# Editing a minibinder against a Sphingomonadales copper-binding protein

The target is a copper-binding protein from Sphingomonadales, or possibly one domain of it.

Target sequence: MNGTMPMDGQMGEAMGQMANAHGTITAIDDVAGTITIDHGPVEAVSWPAMTMAFEADESERKKVKVGDEVTFGFRMSDAGNEITSIENK

Starting binder sequence: SPYFSFDWSKIYKELEKVLAERNKISSAKLQNKIALALGILASLAEKVESEEELEEALEIASEMLEEAGLDISFEEFKKIFEEVLKAQ

Predicted complex (target, then binder):
């Protein structure tokens, strides 16, 4: 998506959109393959600060532990909200 | 608005719980629809100065959820919001 349309304010129209955020890791679930993050506002997709679970590969889950403060990128889609990058602050 | 400071994580969790059993959509799609509606509500709530204005903002957010195909009435949405607010 090369951003040719404004997608603000409409539900479902931000599917497949990349976003960046910061937050604190609150849980890692190796069975479900997720990282739960208490994150700040996500302006790109109009999310408030809140706690959400994100899909994350084993390599990404191994970079972090509960309590870490991180910056991260994710892809929001109907298939899932998937971590694309994650780094400790 | 300091009058309307909300715990969006709690509101999100209660909405997700109610809606997860009613709607046959993927977990991620449900999460994203709820998160977007709450983001709009949060933006509107910054300018709210009365309970009447808050109710209007809740109606807008509720209509977004219904238009997205989620099975929730305005009265149910409002009740969840009010219960979380009372717990603060």
């Amino acid at each position: 998506m090369n951003g040719t349309m404004p997608m603000d304010g409409q539900m479902g129209e931000a599917m497949g959109q990349m976003a960046n955020a910061h937050g604190t890791i609150t849980a890692i679930d190796d069975v479900a393959g997720t990282i739960t993050i208490d994150h700040g506002p996500v302006e790109a997709v109009s999310w408030p600060a809140m706690t959400m679970a994100f899909e994350a590969d084993e390599s990404e889950r191994k970079k972090v532990k509960v309590g870490d403060e991180v910056t991260f990128g994710f892809r929001m889609s109907d298939a899932g909200n998937e971590i694309t990058s994650i780094e400790n602050k | 608005s300091p009058y309307f400071s909300f715990d969006w994580s709690k509101i999100y969790k209660e909405l997700e719980k109610v809606l997860a059993e009613r709607n046959k959509i993927s977990s991620a799609k449900l999460q994203n629809k709820i998160a977007l509606a709450l983001g709009i509500l949060a933006s509107l709530a910054e300018k709210v100065e009365s309970e009447e204005e808050l109710e209007e903002a809740l109606e807008i957010a509720s209509e977004m959820l219904e238009e997205a195909g989620l099975d929730i009435s305005f009265e149910e949405f409002k009740k969840i919001f009010e219960e979380v607010l009372k717990a603060q």

Every structure and binding outcome here is predicted, and none is measured.

## Trial 1: Ser9→Ile

Problem: Binder Ser9, in helix 1, rests against target Met50 and hydrogen-bonds to the Thr51 backbone. Indicate whether Ser9→Ile raises, lowers or preserves predicted binding.

Solution: It lowers it sharply, leaving no reliable pose. Isoleucine has no hydroxyl to offer the target's strand, and its bulk probably fits poorly. The starting binder remains the working design, the best so far.

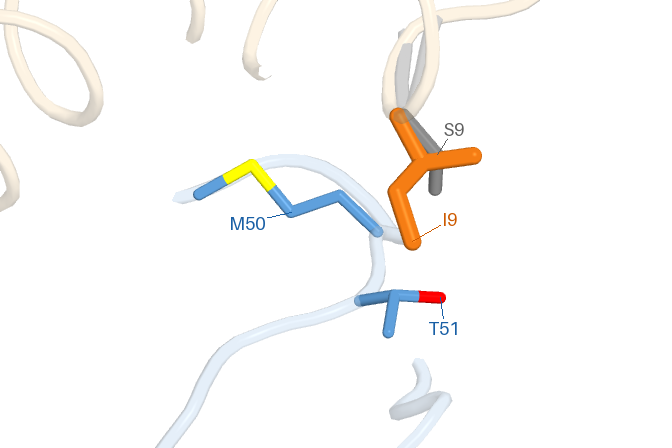
Ser9→Ile laid onto the earlier pose by target Met50 and Thr51, with the old side chain gray, the new one orange and target residues blue. The close-ups each come from a single predicted structure, whose polar contacts are dashed; the text counts only contacts that most of the models share.

## Trial 2: Gly39→Met

Problem: Binder Gly39, in helix 2, grazes target Ser46 and Pro48. Is predicted binding lower or higher after Gly39→Met?

Solution: Much lower, and the binder cannot be placed with confidence. Having no side chain probably lets glycine bring the helix close to this target loop.

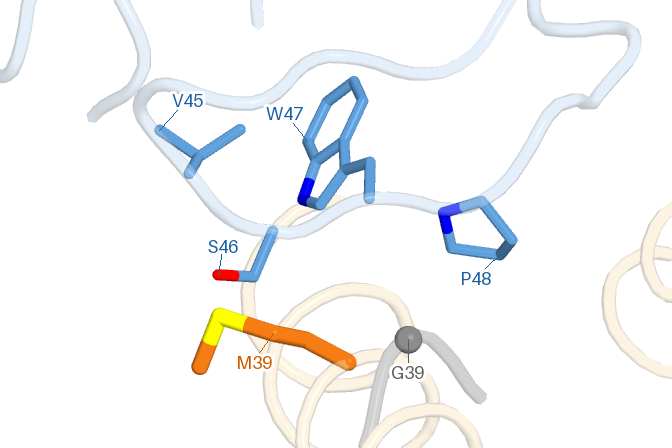
Gly39→Met with target Val45, Ser46, Trp47 and Pro48.

## Trial 3: Ala45→Leu

Problem: Binder Ala45, in helix 2, has no lasting target contact. Should I expect Ala45→Leu to leave binding intact, or change it?

Solution: Expect a change for the better. Leucine makes no steady contact either, so the interface does not explain the gain; it may improve the binder's own packing. Leu45 joins the working design.

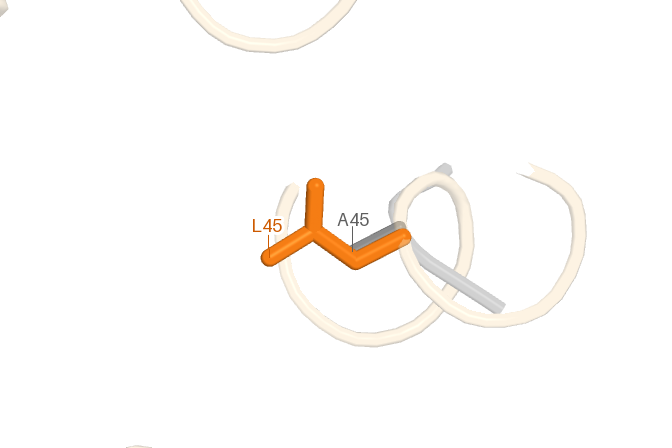
Ala45→Leu, with no target residue near enough to draw.

## Trial 4: Ala35→Tyr

Problem: Binder Ala35, in helix 2, sits against target Trp47. Would dropping Ala35→Tyr from the panel mean missing a better predicted binder?

Solution: No, drop it; predicted binding collapses and no dependable pose emerges. A space that suits a methyl group probably cannot hold an aromatic ring.

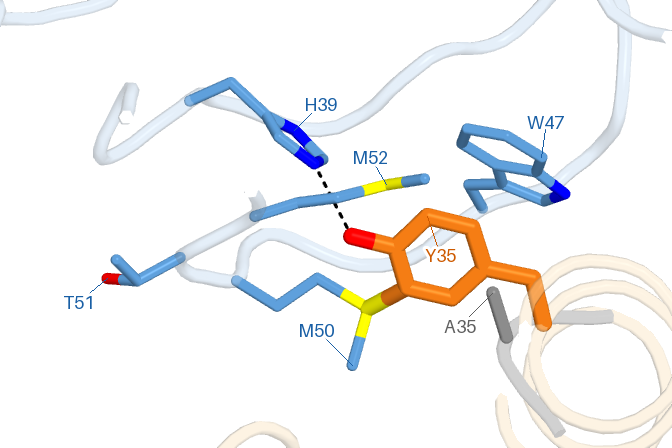
Ala35→Tyr with target His39, Trp47, Met50, Thr51 and Met52.

## Trial 5: Ser9→Gln and Ile40→Lys

Problem: Binder Ser9 hydrogen-bonds to the target's Thr51 backbone, and binder Ile40 brushes target Ser46. Do Ser9→Gln and Ile40→Lys sacrifice predicted binding strength?

Solution: Yes, heavily. Gln9 touches Thr51 without the hydrogen bond, Lys40 still brushes Ser46, and binder Gln31 loses its bond to target Asn81. Either edit could be responsible, though both replacements of Ser9 suggest its short hydroxyl side chain matters.

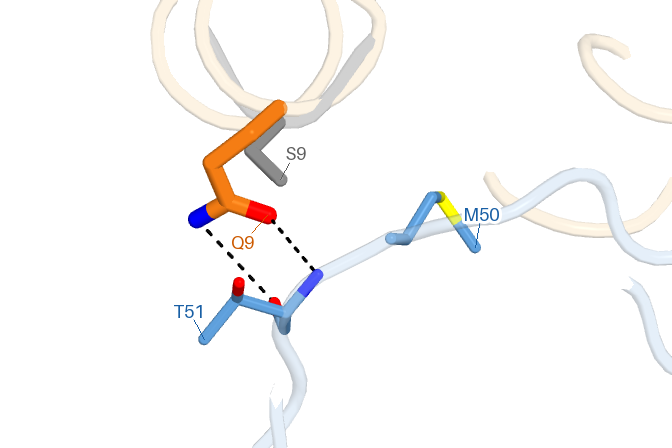
Ser9→Gln with target Met50 and Thr51.

## Trial 6: Trp8→Val and Ala42→Ile

Problem: Binder Trp8 lies against target Pro48, which binder Ala42 only skims. Indicate whether Trp8→Val with Ala42→Ile raises, lowers or preserves predicted binding.

Solution: The pair lowers it, although both new residues contact Pro48. Aromatic rings stack well on proline, so valine may be a poor substitute, but crowding by Ile42 is also possible.

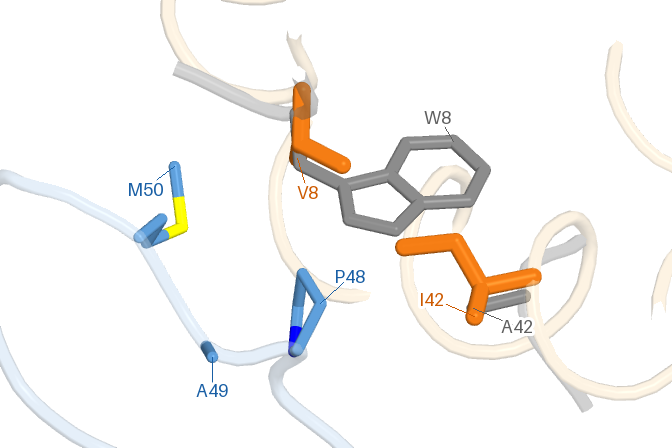
Trp8→Val and Ala42→Ile with target Pro48, Ala49 and Met50.

## Trial 7: Ala35→Ser

Problem: Binder Ala35 meets target Trp47. Is predicted binding lower or higher after Ala35→Ser?

Solution: Lower. Serine keeps the contact but puts a hydroxyl in greasy surroundings. Taken with tyrosine, this suggests the position needs to be both small and nonpolar.

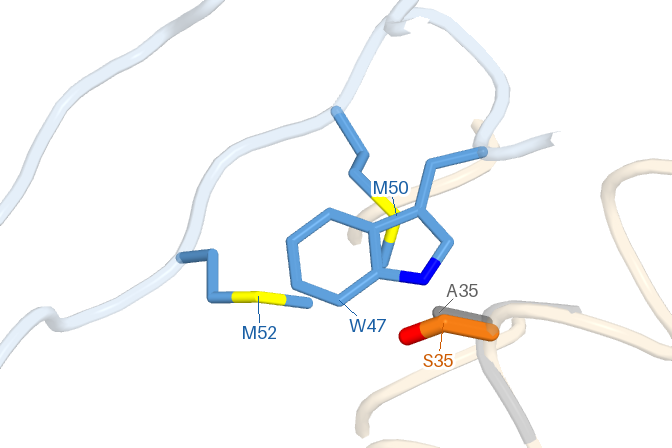
Ala35→Ser with target Trp47, Met50 and Met52.

## Trial 8: Gln31→His

Problem: Binder Gln31, in helix 2, lies along target Met52 and hydrogen-bonds to Asn81. Should I expect Gln31→His to leave binding intact, or change it?

Solution: Expect a large change for the worse, with no trustworthy pose. Histidine is polar, but its rigid ring probably cannot reproduce the reach of glutamine's amide.

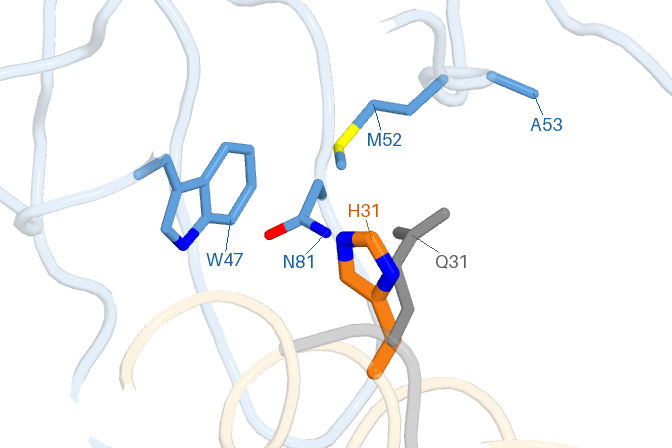
Gln31→His with target Trp47, Met52, Ala53 and Asn81.

## Trial 9: Gln31→Ile and Gly39→Trp

Problem: Binder Gln31 engages target Met52 and Asn81, while binder Gly39 skims the target's Ser46–Pro48 loop. Would skipping Gln31→Ile with Gly39→Trp mean missing a better predicted binder?

Solution: No; predicted binding falls steeply and the pose is uncertain. Losing the amide or crowding the loop could each account for it.

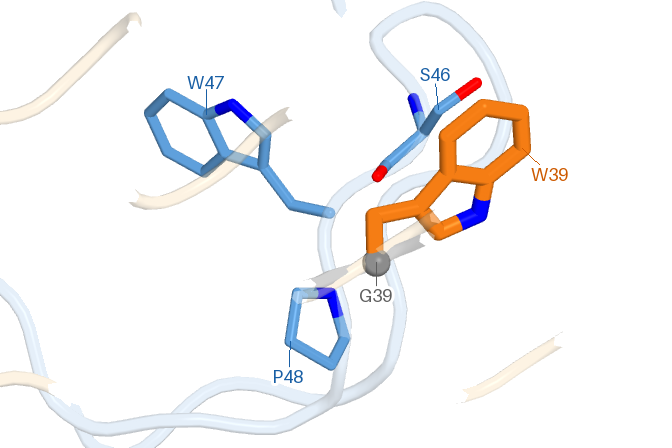
Gly39→Trp laid onto the earlier pose by target Ser46, Trp47 and Pro48.

## Trial 10: Leu36→Asn

Problem: Binder Leu36, in helix 2, lightly touches target Val45, Ser46 and Trp47. Does Leu36→Asn sacrifice predicted binding strength?

Solution: No, it improves greatly. Asn36 hydrogen-bonds to Trp47. Binder Ser9 gains contact with target Met50, Asn32 with Trp47, and Gln31 bonds to the Ala53 backbone, while binder Lys29 eases away from Asp78. A short amide with a partner probably seats the helix better than a loosely touching leucine. Asn36 joins the working design.

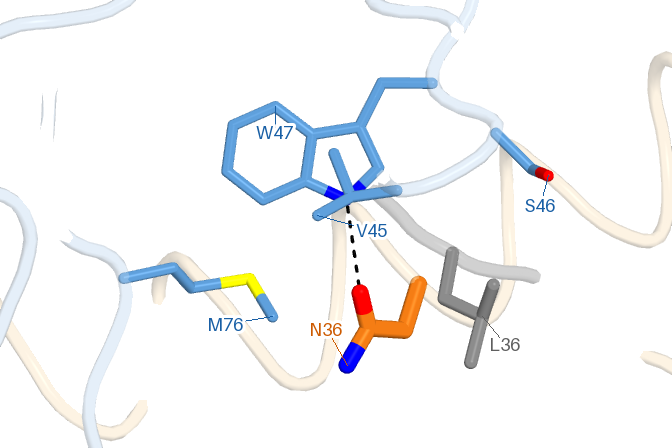
Leu36→Asn with target Val45, Ser46, Trp47 and Met76.

## Trial 11: Leu38→Phe

Problem: Binder Leu38, in helix 2, grazes target Pro48. Indicate whether Leu38→Phe raises, lowers or preserves predicted binding.

Solution: It lowers it. Phe38 presses against target Trp47, Pro48 and Met50, and binder Tyr12, Ala28 and Asn32 gain contacts. However, binder Ser9 loses target Met50, and Gln31 loses Met52 and its Ala53 bond. The ring seems to shift the binder off more valuable contacts.

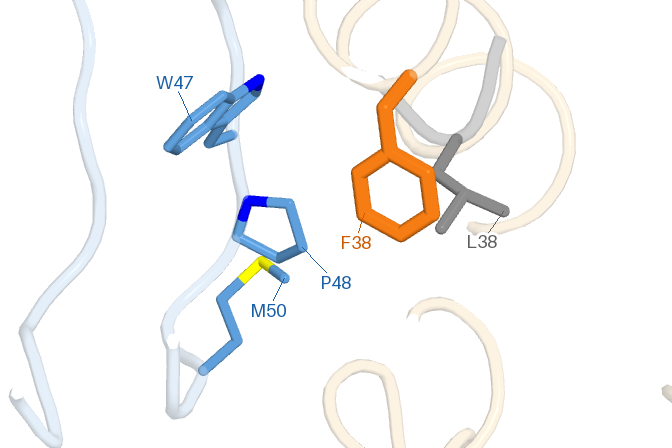
Leu38→Phe with target Trp47, Pro48 and Met50, the old binder laid onto the new pose.

## Trial 12: Tyr12→Gln and Ala28→Phe

Problem: Binder Tyr12 rests on target Met50, and binder Ala28 brushes target Glu55, Ala79 and Gly80. Is predicted binding lower or higher after Tyr12→Gln with Ala28→Phe?

Solution: Lower. Gln12 keeps Met50, and Phe28 reaches Glu55 and Gly80. Binder Trp8 gains Met50, while Ala35 loses target Met52. Glutamine may cover methionine less well than a ring does, but the edits cannot be separated.

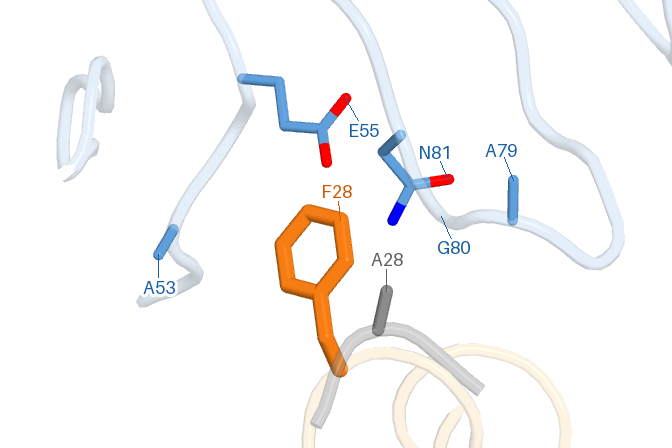
Ala28→Phe with target Ala53, Glu55, Ala79, Gly80 and Asn81.

## Trial 13: Lys29→Met and Ala35→Pro

Problem: Binder Lys29 skims target Asp78, and binder Ala35 nestles against target Trp47 and Met52. Should I expect Lys29→Met with Ala35→Pro to leave binding intact, or change it?

Solution: Expect it to become far worse. Met29 still skims Asp78, Pro35 adds target Met50, and binder Gln31 bonds to the Asn81 backbone. Yet binder Ser9, Gln31 and Asn32 lose their packing against Met50, Met52 and Trp47, respectively. Proline likely distorts helix 2, though losing a positive charge near Asp78 may contribute.

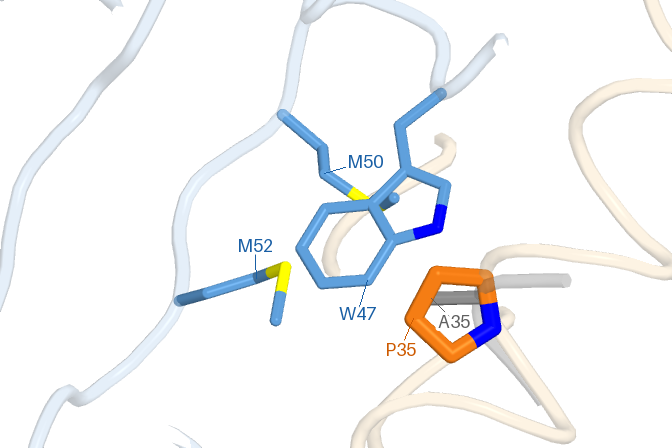
Ala35→Pro with target Trp47, Met50 and Met52.

## Trial 14: Trp8→Phe and Ala28→Met

Problem: Binder Trp8 covers target Pro48, and binder Ala28 grazes target Glu55, Ala79 and Gly80. Would dropping Trp8→Phe with Ala28→Met mean missing a better predicted binder?

Solution: Yes, keep the pair; it is predicted to bind better. Phe8 retains Pro48, and Met28 lies across Glu55 and Gly80. Binder Tyr12 gains target Met52 as Ala35 loses it. Keeping a ring on the proline while extending a flexible side chain may help, but neither edit earns the credit alone. Both join the working design.

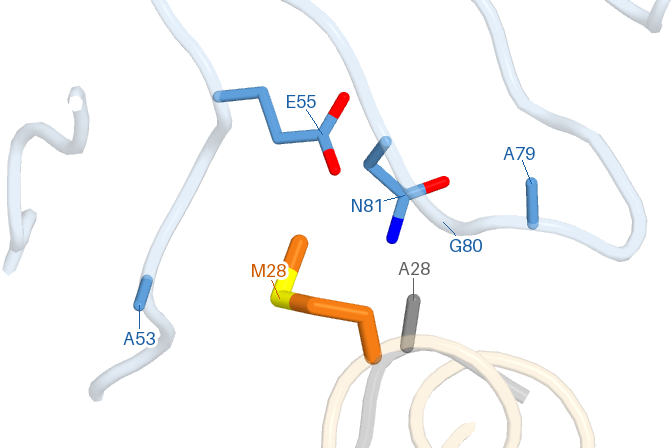
Ala28→Met with target Ala53, Glu55, Ala79, Gly80 and Asn81.

## Trial 15: Glu21→Lys

Problem: Binder Glu21, in helix 1, has no steady target contact. Does Glu21→Lys sacrifice predicted binding strength?

Solution: No, it is essentially preserved. Lysine also stays clear of the target, which probably makes the charge reversal harmless. The working design keeps Glu21.

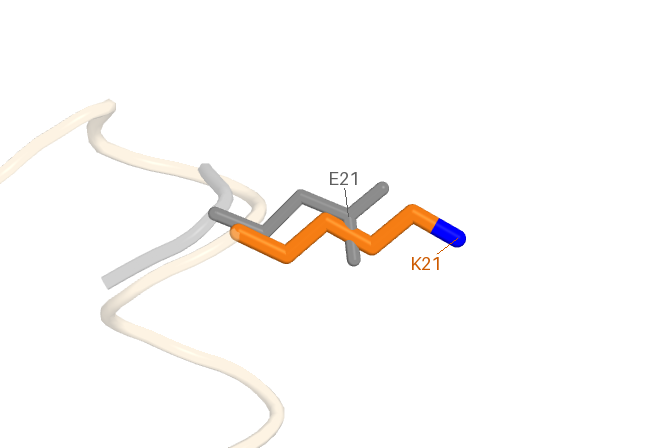
Glu21→Lys, with no target residue near enough to draw.

## Trial 16: Leu38→Phe

Problem: In the current working design, binder Leu38 brushes target Pro48 and Met50. Indicate whether Leu38→Phe now raises, lowers or preserves predicted binding.

Solution: It lowers it again. Phe38 meets both residues more fully, and binder Met28 trades target Gly80 for Ala53. Binder Tyr12 loses target Met52, and Gln31 loses its Asn81 bond, so the added bulk again appears to disturb its neighbours.

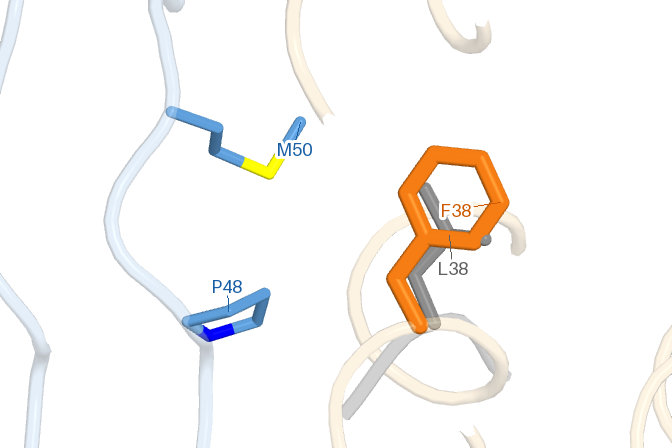
Leu38→Phe with target Pro48 and Met50.

## Trial 17: Gln31→Met

Problem: Binder Gln31 touches target Met52 and hydrogen-bonds to Asn81 and the Ala53 backbone. Is predicted binding lower or higher after Gln31→Met?

Solution: Lower. Methionine lies against Met52 and Ala53 but makes neither hydrogen bond. Together with histidine, this suggests the site needs both glutamine's shape and its amide.

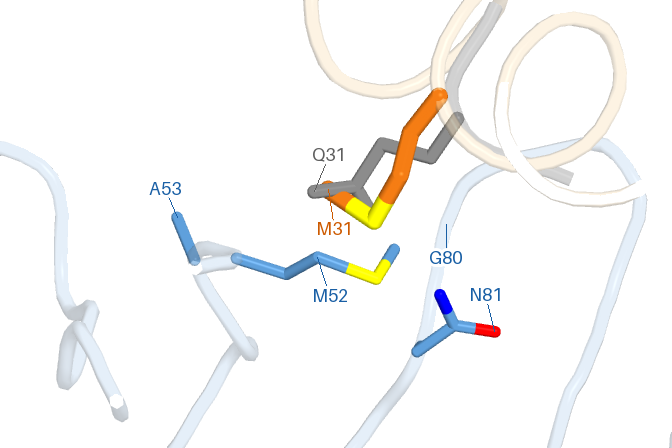
Gln31→Met with target Met52, Ala53, Gly80 and Asn81.

## Trial 18: Val18→Ile and Glu46→Lys

Problem: Neither binder Val18, in helix 1, nor binder Glu46, in helix 2, steadily contacts the target. Should I expect Val18→Ile with Glu46→Lys to leave binding intact, or change it?

Solution: Expect it to stay about the same, probably because both new residues also remain off the interface. Neither edit is carried forward.

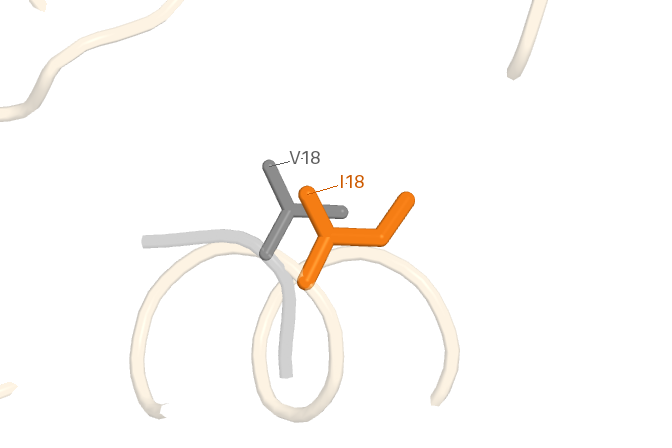
Val18→Ile, with no target residue near enough to draw.

## Trial 19: Val18→Ile and Leu38→Phe

Problem: Binder Val18 has no lasting target contact, while binder Leu38 skims target Pro48 and Met50. Would skipping Val18→Ile with Leu38→Phe mean missing a better predicted binder?

Solution: No; predicted binding declines. Ile18 stays off the interface, Phe38 presses on Pro48 and Met50, and binder Met28 gains target Ala53. Once more binder Tyr12 loses Met52 and Gln31 its Asn81 bond, echoing Leu38→Phe alone and pointing to that edit.

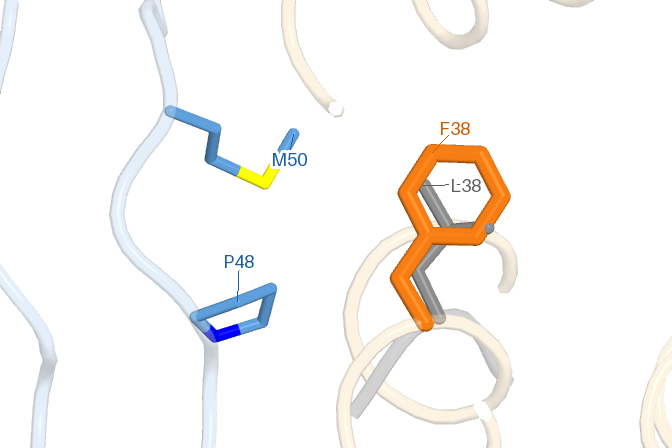
Leu38→Phe with target Pro48 and Met50.

## The final design

The best design comes from trial 14 and carries Trp8→Phe, Ala28→Met, Leu36→Asn and Ala45→Leu. Its interface is modelled with confidence, and it is predicted to bind far better than the starting binder.

Final binder sequence: SPYFSFDFSKIYKELEKVLAERNKISSMKLQNKIANALGILASLLEKVESEEELEEALEIASEMLEEAGLDISFEEFKKIFEEVLKAQ

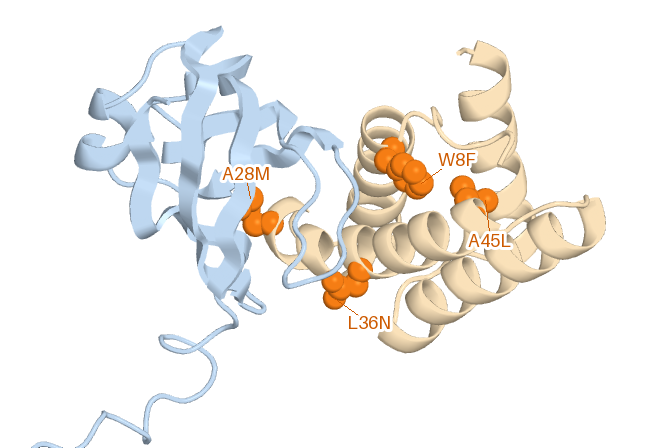
The final complex, with the target pale blue, the binder pale orange and the changed side chains as orange spheres.

## What this target wants from a binder

The predictions favor hydrophobic cover over target Trp47, Pro48, Met50 and Met52, anchored by well-placed hydrogen bonds. On binder helix 1, that means a small hydroxyl at Ser9 to bond with target Thr51, and probably aromatic rings at position 8, over Pro48, and position 12, over the two methionines.

On helix 2, they favor amides: Gln31 bonding to target Ala53 and Asn81, and Asn36 to Trp47. Binder Asn32 also bonds to target Ser77 and Asn81, though it is never varied. Binder position 35 does best with alanine and position 39 with glycine. Met28, over target Glu55 and Gly80, helps only as far as its pairing with Phe8 shows, and Leu45 helps without steady contact.

The predictions disfavor bulk at binder positions 35 and 39, serine or proline at 35, phenylalanine at 38, and every replacement tried for Ser9 or Gln31. Extra packing tends not to pay when it costs an existing hydrogen bond.